Designing a nanobody against an FHA domain-containing protein from Myxococcia

This site on an FHA domain-containing protein from Myxococcia poses a mixed chemical problem. Its strands present arginines alongside leucines, and the surrounding loops are rich in proline and glycine, so a binder has to accommodate charge, nonpolar surface and exposed backbone close together. All structures and effects here come from a structure prediction model, not from measurement, and real binding may differ.

Target sequence: MKSFLVSQLARTYPGAGGAAGPEAFVRAHPHAWVLWEPGAWRPPGKSTTTVVALPQVAADARAGEALALALEGRPDAPGRVRLGRAPECELVINDGTLSSVHLLFLREPGGAPGGGWTVRDGGSRNGSWLDGVRLAPGQPQALASGARLQAAQVSLTFYTPEGLLERLRGVAAPRP

Starting nanobody: EVQLVESGGGLVQAGGSLRLSCVASGITISSDDLAWYRQPPGNERDWVATIYGTSPYYADSVKGRFTVSRDNAKNTLYLQMNSLEPEDTATYYCWDYDKLIWGQGTLVTVSS

This is the structural model for those sequences.
Amino acid sequence: MKSFLVSQLARTYPGAGGAAGPEAFVRAHPHAWVLWEPGAWRPPGKSTTTVVALPQVAADARAGEALALALEGRPDAPGRVRLGRAPECELVINDGTLSSVHLLFLREPGGAPGGGWTVRDGGSRNGSWLDGVRLAPGQPQALASGARLQAAQVSLTFYTPEGLLERLRGVAAPRP
Amino acid sequence: EVQLVESGGGLVQAGGSLRLSCVASGITISSDDLAWYRQPPGNERDWVATIYGTSPYYADSVKGRFTVSRDNAKNTLYLQMNSLEPEDTATYYCWDYDKLIWGQGTLVTVSS
């Protein structure tokens, strides 16, 4: 799984907010995304949270900046992404309020690339919410781009590639 | 050669039972997350049941009537359907989330 700071994506694809065309971004990243939102994220030194053990997120992923996580299964299991504390998850978030497997993302049949995902609570101890509504364990819920997920104290937003591009357009250039 | 093949469909009276099988060939499905979906005539495909790990999950419309299970030694996913209703009439498909493959479907017709 790959993770990016939202500011890094905006700098890497400067046309994402303008004229460069959505095709370059979507072509490079045709998969769906889960953004780990600021406010629930804690800086290193008090509590260290890592998304993917390999490759390591840069040490400057701090101060409430959102992390964009690629929603991609493994090559031998492309339609399944587990999110939780356990190292076996495809998306590892080392947050003490998460269960070992907290959320389960499953690809619906017939979905287009970057779409067709559903989310389920994986039997979590502390609960999961989609757009403010509690998820029943194992019950599938369709994900629309921009949908907000709360997994215990971890705040996430789901995006299609096109939806993340729209989010990047709203990101101001980093202040000098 | 890689395929999922459903069987066990047919015509049954309301209140009856059927057991569907989905046999995998050319791949092993023993550690995969698997599901049953159905497509009623003239309608979109609906989720029926999922099994991940050893834990089954069901759509509200089939809870208490349908049971999903697997036999890893036979590389097979099952759906036991009891107390069938005419609204259960559909082509039933198995789906492998890990590998993103369908079966070809088996038709279930429940007459009133």

Residues are numbered sequentially along each chain, not by an antibody scheme. Every replacement is in the nanobody, and each candidate is compared with the baseline, meaning the best design so far.

The first candidate has aspartate in place of Tyr57 in CDR2 and phenylalanine in place of Leu100 in CDR3. Tyr57 rests against the target's Pro137 and Gly138, and Leu100 against its Pro78, Gly79 and Arg107. Predicted binding is reduced. The model cannot place this nanobody reliably, and either replacement could be responsible.

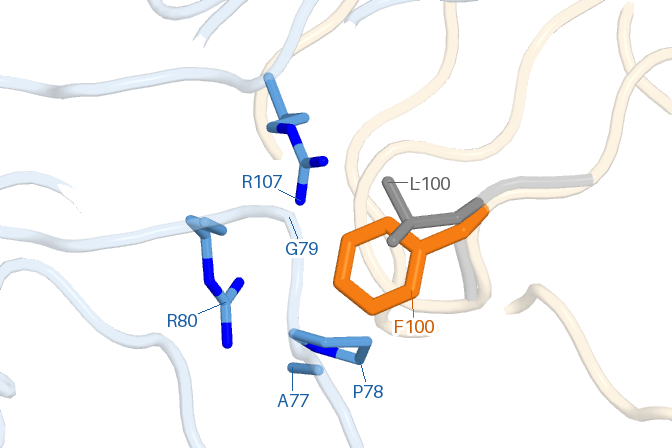
Phenylalanine in place of Leu100, overlaid on the baseline pose near target Pro78, Gly79 and Arg107, with the old side chain gray, the new one orange and target residues blue. Here and below, any dashes link polar atoms that lie close in one sampled model; the text goes by what most predictions agree on, which may be fewer bonds.

Next comes arginine in place of Tyr52, a CDR2 residue that contacts Leu104 on a target strand. The calculation disfavors it and gives no dependable binding position. A positive charge is plausibly a poor match for a leucine surrounded by arginines.

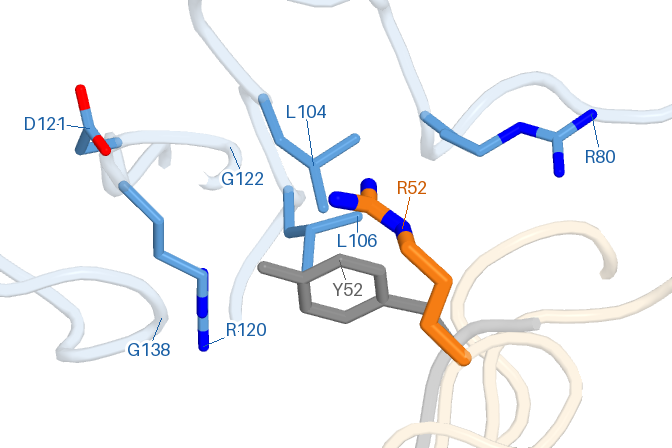
Arginine in place of Tyr52, overlaid on the baseline pose near target Arg80, Leu104, Leu106 and Arg120.

Serine in place of Asp33 alters a CDR1 residue that forms a salt bridge with target Arg80. Predicted binding is greatly improved, and this becomes the baseline. Ser33 only grazes target Arg80 and Leu106, while the neighboring binder residue Asp32 takes up the salt bridge. Binder Trp95 loses its contacts with target Arg107 and Glu108. A small, uncharged side chain probably sits more comfortably beside the leucine, with the acid better placed next door.

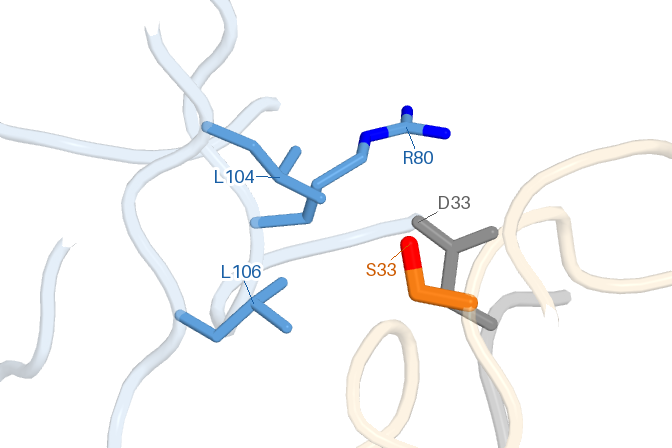
Serine in place of Asp33, with target Arg80, Leu104 and Leu106.

The following candidate puts threonine in place of Asp98 in CDR3. The aspartate touches target Ala77, hydrogen bonds backbone to backbone with Gly79, and pairs with Arg80. The replacement is predicted to be strongly deleterious, and the modelled complex is uncertain. Threonine cannot offset the arginine's charge, which is the likely cost.

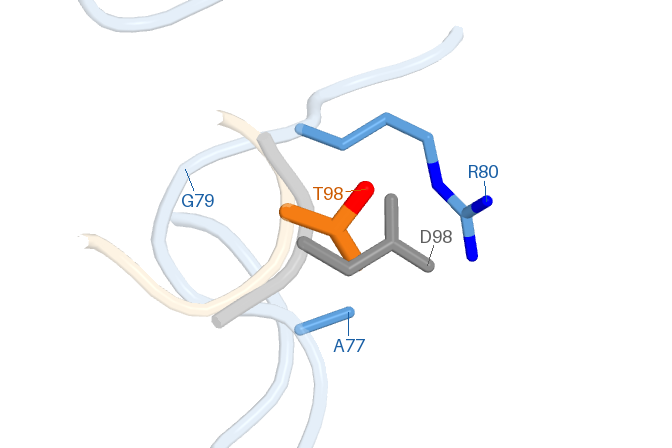
Threonine in place of Asp98, with target Ala77, Gly79 and Arg80.

Histidine in place of Tyr52 is then combined with tryptophan in place of Tyr97. Tyr52 meets target Leu104, while Tyr97, in CDR3, lies against target Leu106 and Arg107 and hydrogen bonds to Arg120. Predicted binding is much weaker. There is no trustworthy structure to interpret, and the two effects cannot be separated.

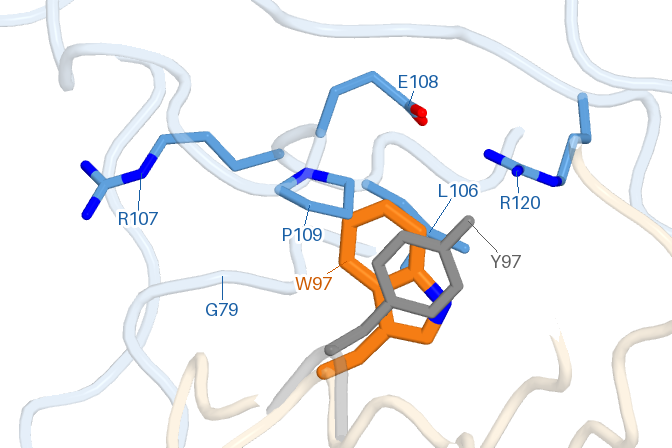
Tryptophan in place of Tyr97, overlaid on the baseline pose near target Leu106, Arg107 and Arg120.

Another pair is alanine in place of Ser33, which lightly touches target Arg80 and Leu106, and tyrosine in place of Trp95, a CDR3 residue resting on target Pro109. The calculation strongly favors this candidate, so both replacements are carried forward. Ala33 settles against target Leu106. Tyr95 contacts target Glu108 and Pro109 and hydrogen bonds to the Arg107 backbone, although binder Tyr97 loses its contact with that arginine. A methyl group should suit the leucine, and tyrosine may fit its polar partner better than tryptophan does, but neither replacement can be credited alone.

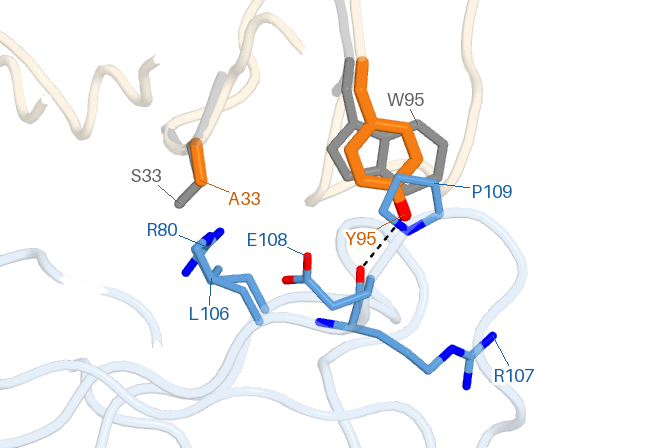
Alanine in place of Ser33 and tyrosine in place of Trp95, with target Arg80, Leu106, Arg107, Glu108 and Pro109.

Tryptophan in place of Leu100 changes the side chain that lies against target Pro78, Gly79 and Arg107. Predicted binding is sharply reduced, with no reliable placement on the target. The large, rigid ring may not fit where leucine does.

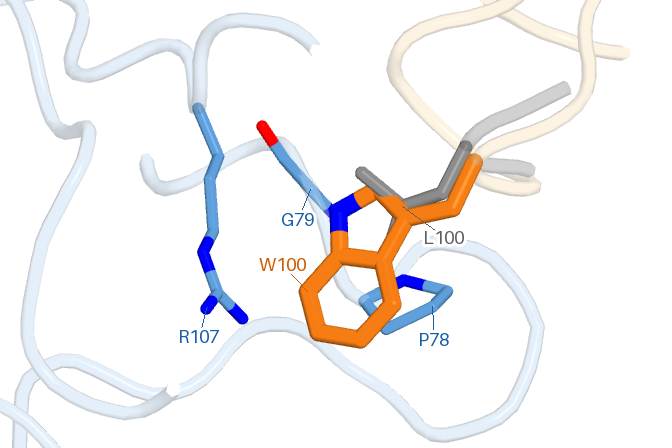
Tryptophan in place of Leu100, with target Pro78, Gly79 and Arg107.

The next candidate has phenylalanine in place of Tyr52, beside target Leu104, and isoleucine in place of Leu100, beside target Pro78, Gly79 and Arg107. Together they are predicted to be roughly neutral, and the baseline stays. Phe52 keeps target Leu104 and adds Arg82 and Val101, whereas Ile100 no longer reaches target Arg107. Binder Lys99 gains a hydrogen bond to the backbone of target Asp76, and binder Asp32 loses its salt bridge to target Arg80. Both replacements may be tolerated, or their effects may cancel.

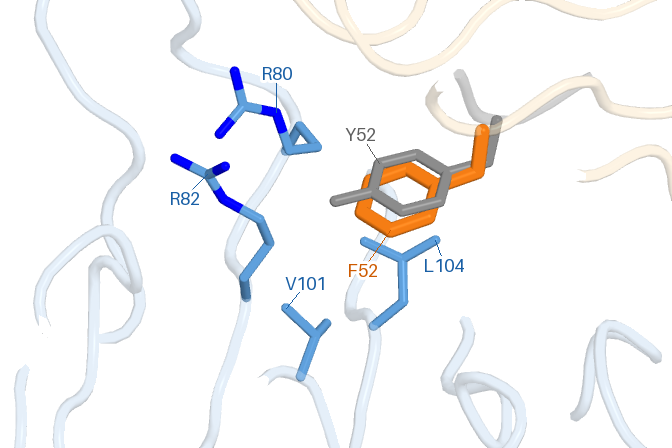
Phenylalanine in place of Tyr52, with target Arg80, Arg82, Val101 and Leu104.

Leucine in place of Ala33 enlarges the side chain facing target Leu106. It is heavily disfavored by the calculation. Leu33 touches both target Arg80 and Leu106, but binder Asp32 no longer lies against that arginine, and binder Tyr95 loses contact with target Glu108. The added bulk seems to disturb other contacts, consistent with a position that prefers small residues.

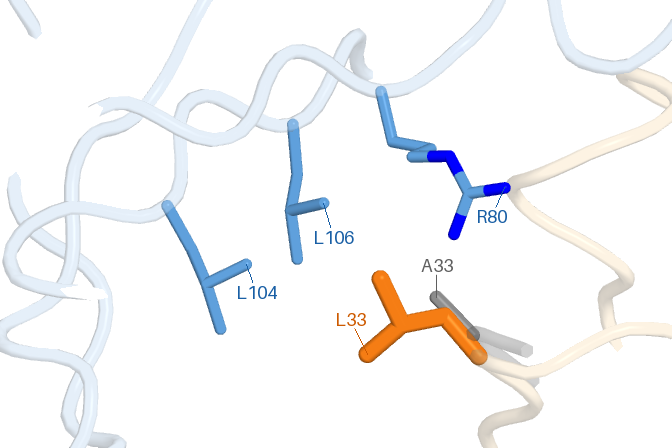
Leucine in place of Ala33, with target Arg80, Leu104 and Leu106.

Valine in place of Asp98 comes together with tyrosine in place of Leu100. Between them, the original residues contact the target from Ala77 through Arg80, salt bridge included, as well as Arg107. Predicted binding is far weaker, and the model finds no convincing arrangement. Lost charge and added ring bulk could each contribute, given the earlier single replacements at these positions.

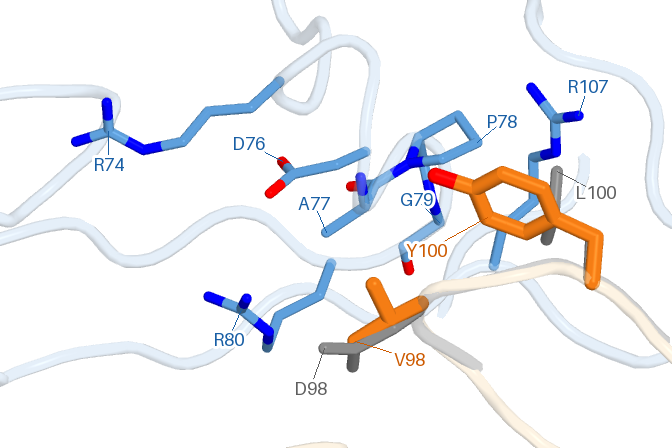
Valine in place of Asp98 and tyrosine in place of Leu100, overlaid on the baseline pose near target Ala77, Pro78, Gly79, Arg80 and Arg107.

In CDR2, glutamate in place of Tyr58 changes a residue whose backbone hydrogen bonds to target Gln139. Predicted binding is essentially unchanged, and the baseline keeps tyrosine. Glu58 makes the same bond, presumably because a backbone contact depends little on the side chain.

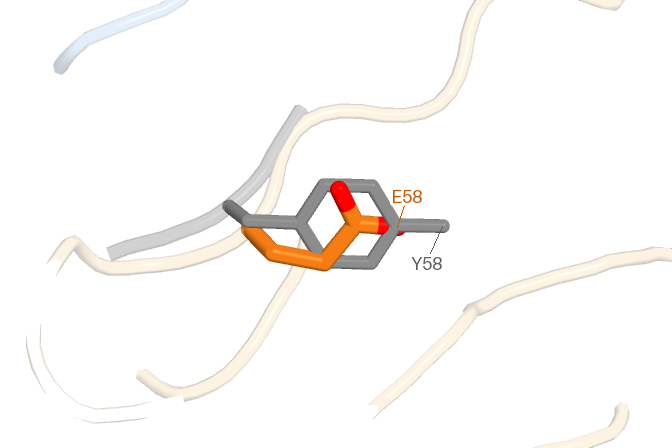
Glutamate in place of Tyr58, with no target residue near enough to be drawn.

Methionine in place of Leu100 returns to the contact with target Pro78, Gly79 and Arg107. It is predicted to be highly deleterious. Met100 touches the same residues, so the local contacts do not explain the result. Elsewhere, binder Tyr52 gains contact with target Arg82, while binder Tyr95 loses its hydrogen bond to target Arg107 and its contact with Glu108. Perhaps a branched aliphatic side chain holds CDR3 in position better.

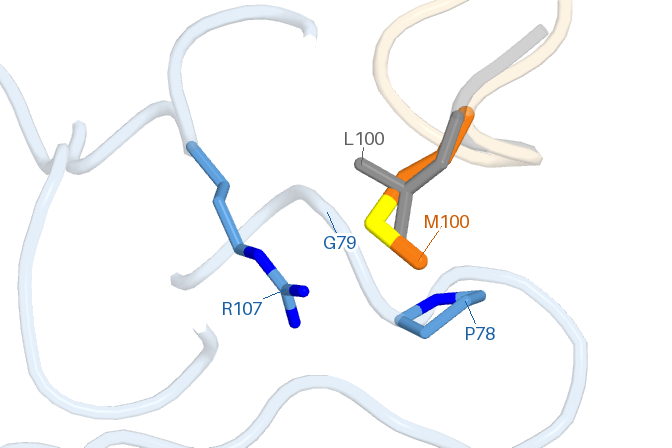
Methionine in place of Leu100, with target Pro78, Gly79 and Arg107.

Aspartate in place of Tyr52 is paired with tryptophan in place of Tyr97. In this baseline, Tyr52 contacts target Leu104, and Tyr97 contacts target Leu106 while hydrogen bonding to Arg120 and, through the backbones, Gly79. The calculation strongly disfavors the pair and leaves its placement uncertain. Both candidates carrying Trp97 fare poorly, but both also change position 52, so tryptophan cannot be singled out.

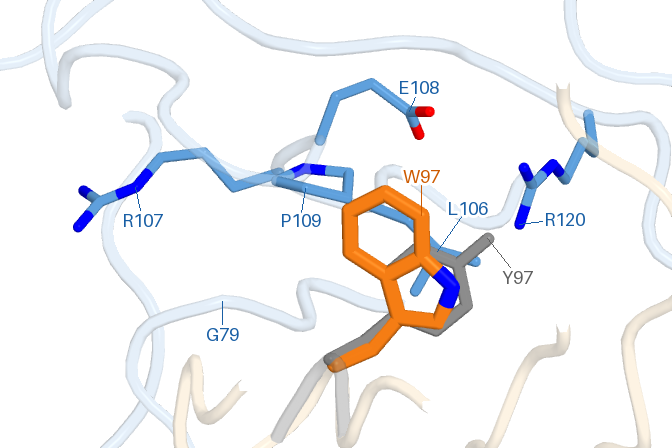
Tryptophan in place of Tyr97, overlaid on the baseline pose near target Gly79, Leu106 and Arg120.

Glutamine in place of Asp32 changes the CDR1 residue that now forms salt bridges with target Arg80 and Arg82. Predicted binding is greatly reduced, and no well-defined complex emerges. Glutamine can hydrogen bond but is neutral and longer, suggesting that the short, charged side chain matters.

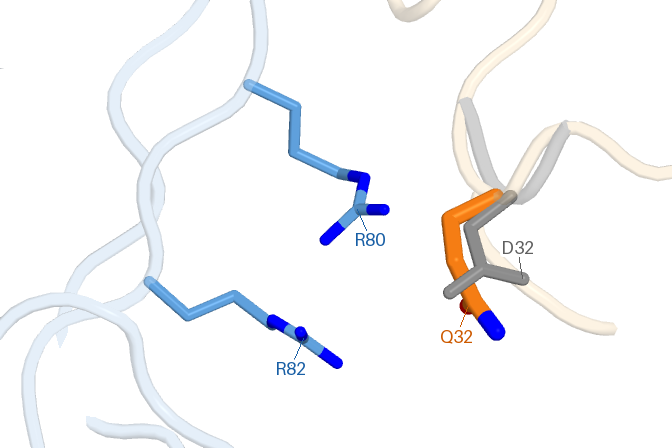
Glutamine in place of Asp32, overlaid on the baseline pose near target Arg80 and Arg82.

Glycine in place of Tyr52 removes the side chain that meets target Leu104. Predicted binding is much weaker, without a reliable structure. The likely cause is loss of the ring covering that leucine, though glycine may also loosen CDR2.

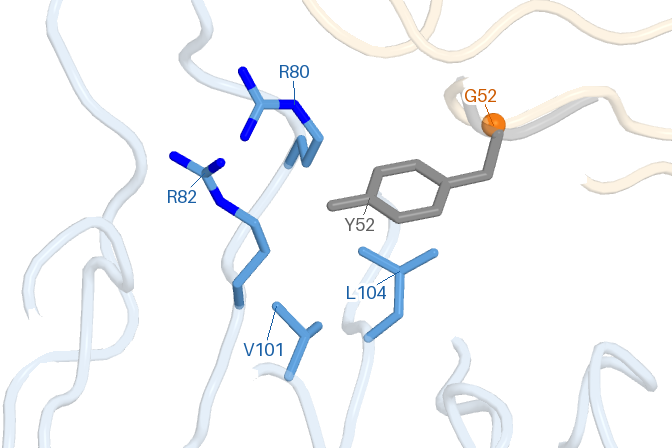
Glycine in place of Tyr52, overlaid on the baseline pose near target Arg80, Arg82, Val101 and Leu104.

The best design overall has alanine in place of Asp33 and tyrosine in place of Trp95. Its predicted binding is far stronger than that of the starting nanobody, and its interface is modelled with confidence.

Final nanobody: EVQLVESGGGLVQAGGSLRLSCVASGITISSDALAWYRQPPGNERDWVATIYGTSPYYADSVKGRFTVSRDNAKNTLYLQMNSLEPEDTATYYCYDYDKLIWGQGTLVTVSS

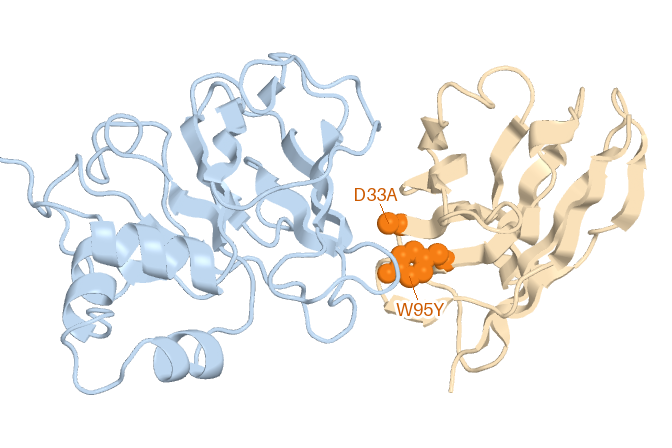
The whole final complex, with the target pale blue, the nanobody pale orange, and its Ala33 and Tyr95 side chains as orange spheres.

Against this target, the predictions favor aspartates at binder positions 32 and 98, both pairing with target Arg80 and the former also with Arg82. They favor a small, uncharged residue at 33 beside target Leu106, a tyrosine or perhaps phenylalanine ring at 52 over target Leu104, and leucine or possibly isoleucine at 100. Tyrosine at 95, bonded to the target's Arg107 backbone, is favored in combination with Ala33.

Binder Tyr57 and Tyr97 are sensible to retain, although neither is tested alone. The same goes for the unvaried framework residues Tyr37, Trp47 and Trp102, which cover the target loops around Pro109 and Pro140. Position 58 appears more permissive. The predictions argue against neutralizing either key aspartate, putting aspartate or leucine at 33, using arginine or glycine at 52, and placing methionine or a bulky ring at 100.